# Design review of a nanobody against an Acetobacteraceae phage protein

Target, a phage protein from Acetobacteraceae: MSNIPDSITLDDGRKLTLRELDPGDQLDLIEAAGSAMNSEAAGAWMGYAQMIASVTAIDDVPEQMPITKEEIKKLARKLGNAGVLAVQRTLYPEKQKEPGVADGSLSEEAATAKN

Starting nanobody, numbered sequentially along the chain: DVQLVESGGGLVQPGGSLRLSCAASGDTSRIVNMGWYRQAPGKQRELVATIFSDGLTYYADSVKGRFTISRDNAKNTVYLQMNSLRPEDTAVYYCNAVSPGRDVDFVSYWGQGTLVTVSS

All structures and outcomes here came from comparing computer predictions of the interface, not from measurement.

## The CDR1 and CDR2 edges

The predicted effect of Arg30Lys in CDR1, judged against the starting design as the baseline, was a reduction in binding. Arg30 had formed a salt bridge with target Glu94 and a hydrogen bond to the backbone of target Tyr92. Lysine kept the salt bridge but lost the hydrogen bond, and packing elsewhere shifted. Positive charge alone therefore seemed insufficient, perhaps because arginine's branched head can serve two partners at once. Arg30 was retained.

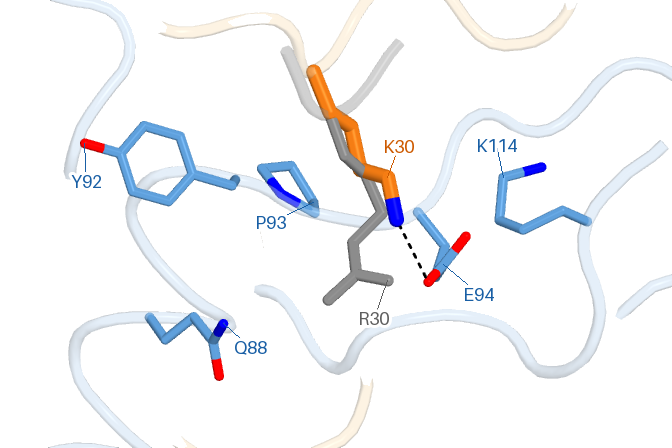
Arg30Lys is shown with the old side chain in gray, the new one in orange, and target residues including Tyr92, Pro93 and Glu94 in blue. These views use one predicted model apiece and draw its polar contacts as dashes; only those that persist from model to model count as bonds in the text.

Against the target, Asp54Asn in CDR2 made for an essentially unchanged binder in the prediction. Aspartate had only grazed target Leu21 and Gln26, and asparagine was just as loosely placed beside target Pro23 and Gln26, which suggested that the charge mattered little in this setting. A new backbone hydrogen bond from binder Asp105 to target Gln88 brought no net benefit, and the baseline stood.

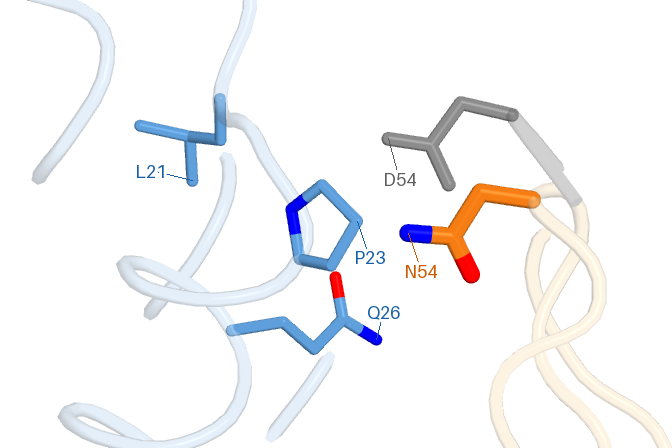
Asp54Asn is shown with target Leu21, Pro23 and Gln26.

## CDR3 and the neighbouring loops

Predicted binding deteriorated after Gly101Arg + Arg102Ile in CDR3. Gly101 had brushed target Gln88, while Arg102 had no consistent partner. The variant could not be placed reliably on the target, so its contacts offered no explanation. Losing glycine's backbone freedom may have disturbed the loop, but the two replacements were not separated, and neither was kept.

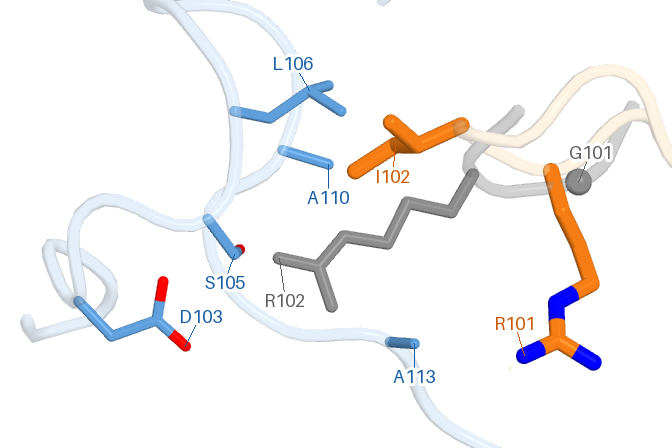
Gly101Arg + Arg102Ile is overlaid on the baseline pose, with target Asp103, Ser105, Leu106, Ala110 and Ala113.

With Arg102Asp + Ser108Asp in CDR3, binding was expected to be severely compromised. Arg102 had lacked a lasting contact, and Ser108 had lain just within reach of target Glu40 and Ala44. No dependable pose emerged. The pair made the loop considerably more negative, so repulsion from acidic target residues such as Glu40 was a plausible cause, though an unproven one. The baseline was unchanged.

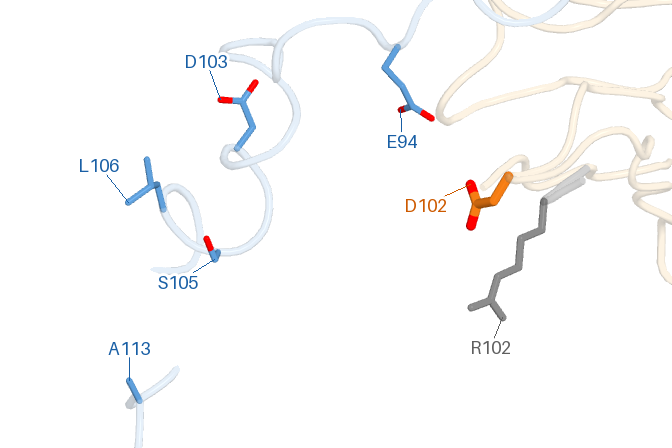
Arg102Asp is shown with target Glu94, Asp103, Ser105, Leu106 and Ala113.

The Phe106Asn variant looked like a far worse binder than the baseline in the prediction. This CDR3 phenylalanine had rested against target Ala44, Gly47, Tyr48, Met51 and Tyr92, a largely nonpolar patch formed mostly by a helix. With asparagine, the binding arrangement became uncertain. Because the replacement stood alone, it pointed to a need for hydrophobic bulk here, which a small polar amide could not supply. It was discarded.

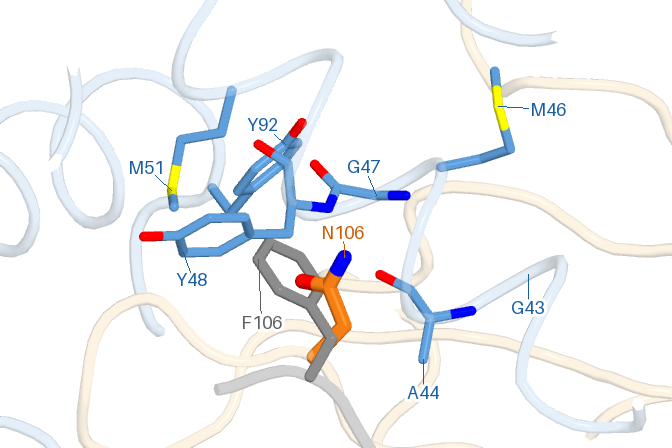
Phe106Asn is overlaid on the baseline pose, with target residues including Ala44, Gly47, Tyr48, Met51 and Tyr92.

Following Gly26Trp + Asp54Ser + Tyr109Trp, one replacement in each CDR, the complex was predicted to be much less stable. Neither Gly26 nor Tyr109 had engaged the target steadily, and Asp54 had been marginal. Those contacts did not explain so large a loss, and the variant had no trustworthy pose to inspect. The bulky tryptophans may have altered loop shape. None of the three went forward.

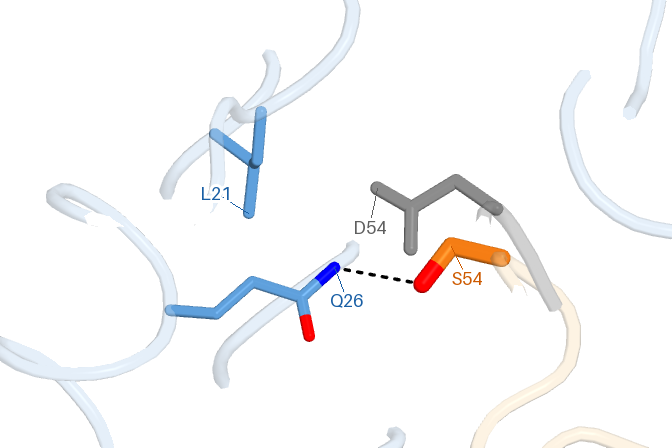
Asp54Ser is shown with target Leu21 and Gln26.

The computed effect of Leu56Asp + Gly101Ala + Val104Asp was a large reduction in binding. Leu56 in CDR2 had leaned on target Gln26. In CDR3, Val104 had covered target Val84 and Leu85, and Gly101 had skimmed target Gln88. The variant's placement was unresolved. Putting carboxylates at two packing positions probably carried a cost for shedding water, although the alanine could also have contributed. The starting design remained the baseline.

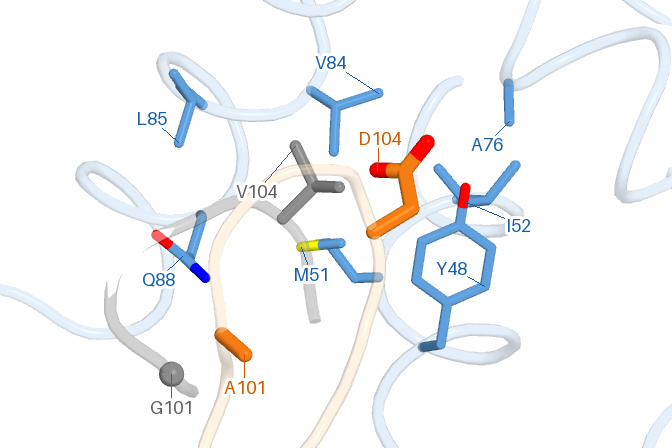
Gly101Ala + Val104Asp is overlaid on the baseline pose, with target residues including Val84, Leu85 and Gln88.

## The nonpolar helical face and target Tyr92

Ser53Lys + Phe106Leu made for a far better predicted binder and became the baseline. In CDR2, Ser53 had lacked a steady partner, whereas the longer lysine reached target Tyr92. In CDR3, leucine gave up phenylalanine's contacts with target Ala44 and Tyr92, kept those with Gly47, Tyr48 and Met51, and added a backbone hydrogen bond to Tyr48.

Elsewhere, binder Arg30 met target Pro93, binder Leu47 met target Met37, and the backbone of binder Val104 bonded to target Gln88, while binder Phe52 left target Gln50. A smaller hydrophobic residue may have let CDR3 settle while lysine took over contact with target Tyr92, but neither replacement could be credited alone.

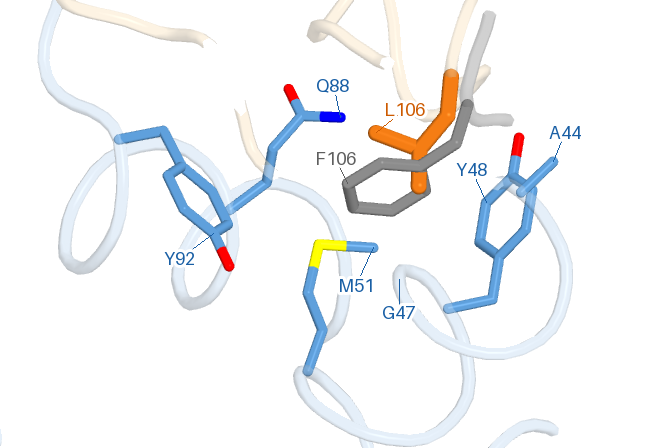
Phe106Leu is shown with target Ala44, Gly47, Tyr48, Met51, Gln88 and Tyr92.

Modelled binding deteriorated sharply after Phe52Leu + Leu56Lys in CDR2. Phe52 had lain against target Ile30 and Met46, and Leu56 against target Gln26. The variant found no convincing position on the target. Loss of the broad aromatic surface, a new charge at a packing position, or both could have been responsible, and the pair was dropped.

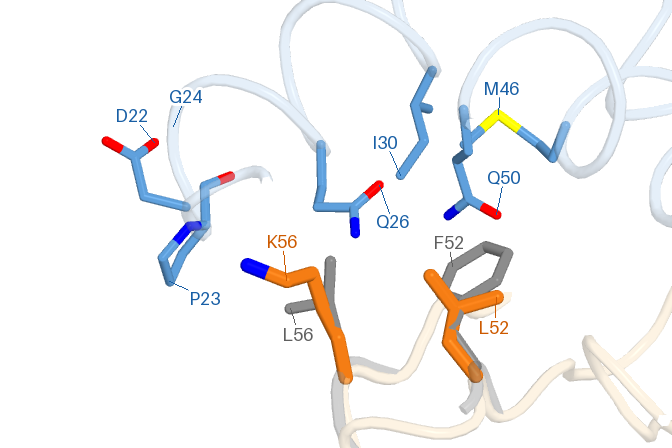
Phe52Leu + Leu56Lys is overlaid on the baseline pose, with target residues including Gln26, Ile30, Met46 and Gln50.

With Arg30Ile + Leu106Trp, binding was expected to be badly compromised. Isoleucine could not reproduce the CDR1 arginine's salt bridge to target Glu94 or its side-chain hydrogen bond to the target Tyr92 backbone. Tryptophan may also have been too large for the site that leucine occupied against target Gly47, Tyr48 and Met51. Without a reliable pose, both explanations remained inferences. The baseline held.

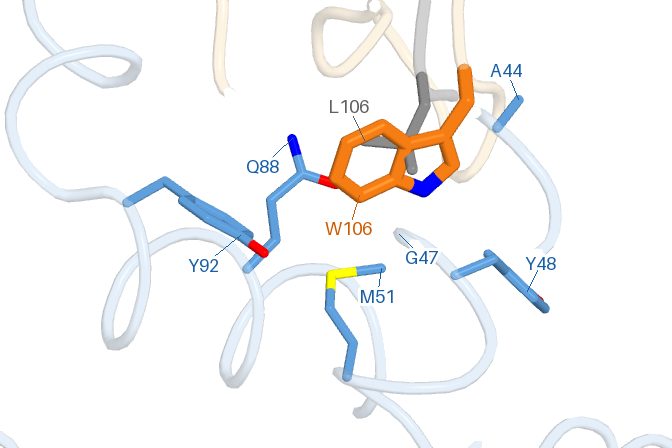
Leu106Trp is shown with target residues including Gly47, Tyr48, Met51 and Tyr92.

The Phe52Tyr + Tyr58Met variant looked, by prediction, like a much worse binder than the baseline. These CDR2 rings had shared target Ile30, with Phe52 also touching target Met46 and Tyr58 touching target Met37. The new contacts could not be established. An added hydroxyl might have suited this nonpolar patch poorly, or flexible methionine might have packed less well. Both replacements were set aside.

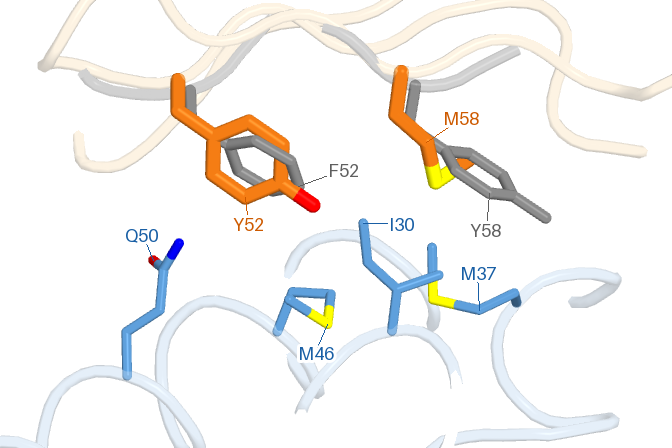
Phe52Tyr + Tyr58Met is shown with target Ile30, Met37, Met46 and Gln50.

Following Pro100Tyr + Leu106Phe in CDR3, the modelled complex was far less stable. Pro100 had sat against target Gln88 and Tyr92. Tyrosine kept the latter contact and hydrogen-bonded to the target backbone at Tyr92 and Pro93. The restored phenylalanine regained target Ala44 but lacked leucine's backbone bond to target Tyr48.

The pose also shifted. Although CDR3 gained further contacts, binder Arg30 lost its hold on target Tyr92 and Pro93, and framework Tyr37 lost its bond to target Gly43. The new interactions apparently did not repay the displacement of established ones, and the variant was not adopted.

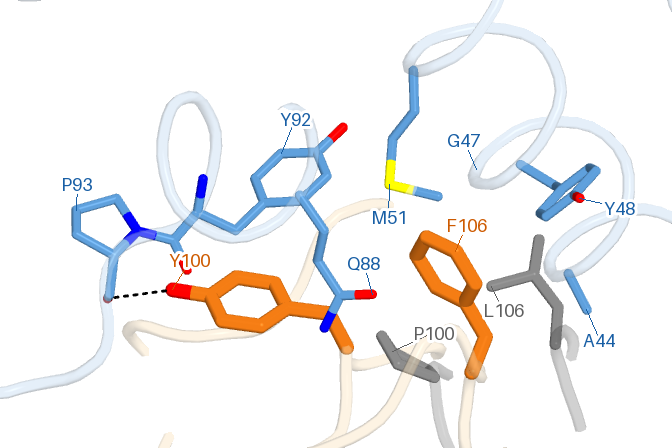
Pro100Tyr + Leu106Phe is shown with target residues including Ala44, Tyr48, Gln88, Tyr92 and Pro93.

## The CDR3 backbone and the flanking contacts

The predicted effect of Thr57Ile + Asp103Ser + Val104Pro was an improvement in binding, and all three entered the baseline. Position 57 in CDR2 made no regular contact before or after. In CDR3, positions 103 and 104 kept their backbone hydrogen bonds to target Gln88, and proline retained valine's contacts with target Asn81 and Val84, though not Leu85.

Binder Asp105 added another backbone bond to target Gln88, framework Leu47 reached target Ala42, and binder Leu106 ceased packing against target Tyr48. Proline may have stiffened the loop in a shape suited to target Gln88, but its share of the gain was not isolated.

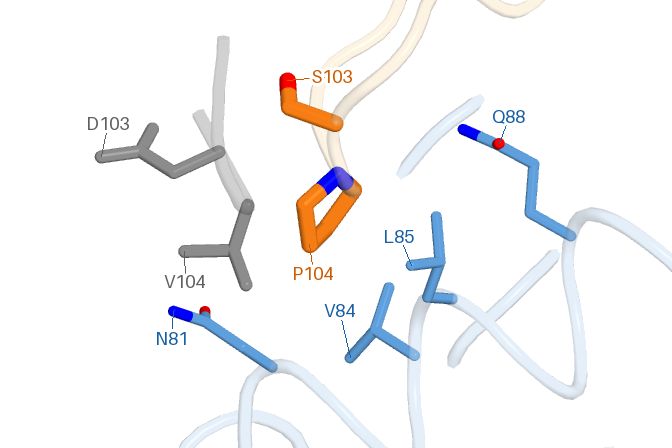
Asp103Ser + Val104Pro is shown with target Asn81, Val84, Leu85 and Gln88.

Tyr58Ile in CDR2 made for a better binder in the prediction and was carried forward. Isoleucine touched target Ile30 and Met37, just as tyrosine had. The difference appeared in the framework, where binder Arg45 and Leu47 gained backbone-to-backbone hydrogen bonds with target Glu40 and Asn38, respectively. The compact, branched side chain probably preserved nonpolar packing while letting the two backbones approach.

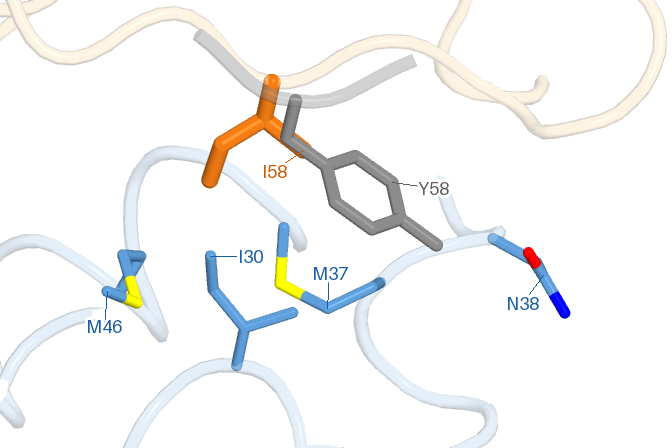
Tyr58Ile is shown with target Ile30, Met37, Asn38 and Met46.

Computed binding deteriorated after Asn33Ser + Asp54Thr. Asn33 in CDR1 had nestled against target Gly43 and hydrogen-bonded to its backbone, which the shorter serine scarcely reached. Asp54 in CDR2 had by this stage acquired a hydrogen bond to target Gln26, whereas threonine only brushed target Gln26 and Gln50. The two recently gained framework bonds also disappeared. These lost polar contacts were a likely cause, and the baseline was kept.

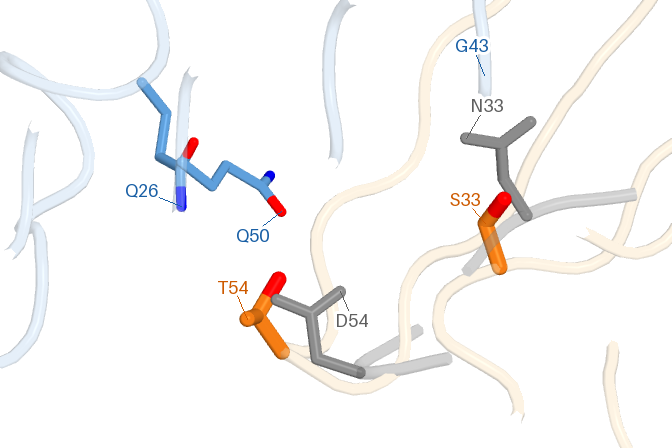
Asn33Ser + Asp54Thr is shown with target Gln26, Gly43 and Gln50.

The Ser29Lys + Phe52Asn + Asp105Gly variant looked like a far worse binder than the baseline when modelled. In CDR1, lysine lost serine's contact with target Lys95. In CDR2, phenylalanine's packing against target Met46 and Gln50 dwindled to a faint touch on Gln50. Glycine in CDR3 preserved the backbone bond to target Gln88, and binder Gly101 gained such a bond as Pro104 lost one. Binder Asp54 also released target Gln26. Removal of the ring was a plausible contributor, though not a demonstrated one, and the variant was rejected.

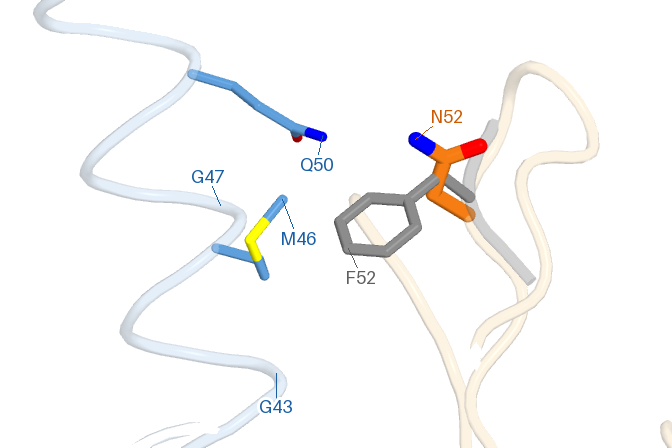
Phe52Asn is shown with target Gly43, Met46, Gly47 and Gln50.

## The whole interface

The best design carried Ser53Lys + Thr57Ile + Tyr58Ile + Asp103Ser + Val104Pro + Phe106Leu. It was predicted to bind far better than the starting nanobody, with a confidently modelled interface.

Final sequence: DVQLVESGGGLVQPGGSLRLSCAASGDTSRIVNMGWYRQAPGKQRELVATIFKDGLIIYADSVKGRFTISRDNAKNTVYLQMNSLRPEDTAVYYCNAVSPGRSPDLVSYWGQGTLVTVSS

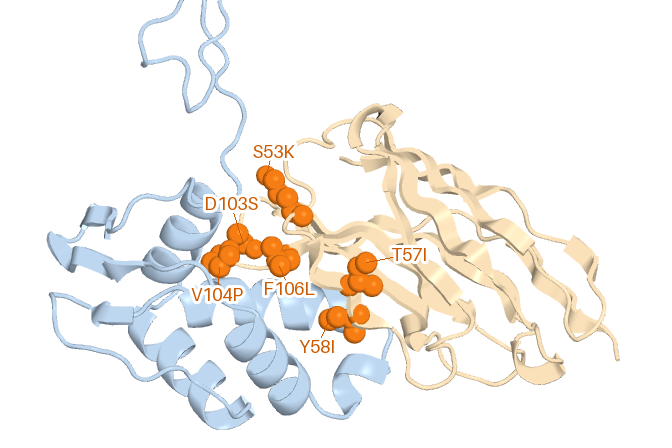
The whole final complex is shown with the target in pale blue, the binder in pale orange, and side chains that differ from the start as orange spheres.

The predictions favored hydrophobic side chains of particular sizes on the binder: leucine at 106 against target Gly47 and Met51, isoleucine at 58 against target Ile30 and Met37, and phenylalanine at 52 against target Met46. Every variant that replaced Phe52 fared far worse, although each carried other changes. Leu106 was favored together with Lys53, which joined binder Val32 and Pro100 around target Tyr92.

Among polar contacts, the predictions favored binder Arg30 linking target Tyr92 and Glu94, binder Asn33 and Tyr37 bonded to target Gly43, and a framework backbone paired with target Asn38 and Glu40. They also favored a CDR3 containing Pro104, with the backbone of positions 103 to 105 presented to target Gln88.

The predictions most directly disfavored lysine at binder position 30 and a small polar residue at 106. On the weaker evidence of combined replacements, they also argued against tryptophan at 106, tyrosine at 100, a shorter side chain at 33, charge at 56, and added acids at 102, 104 or 108.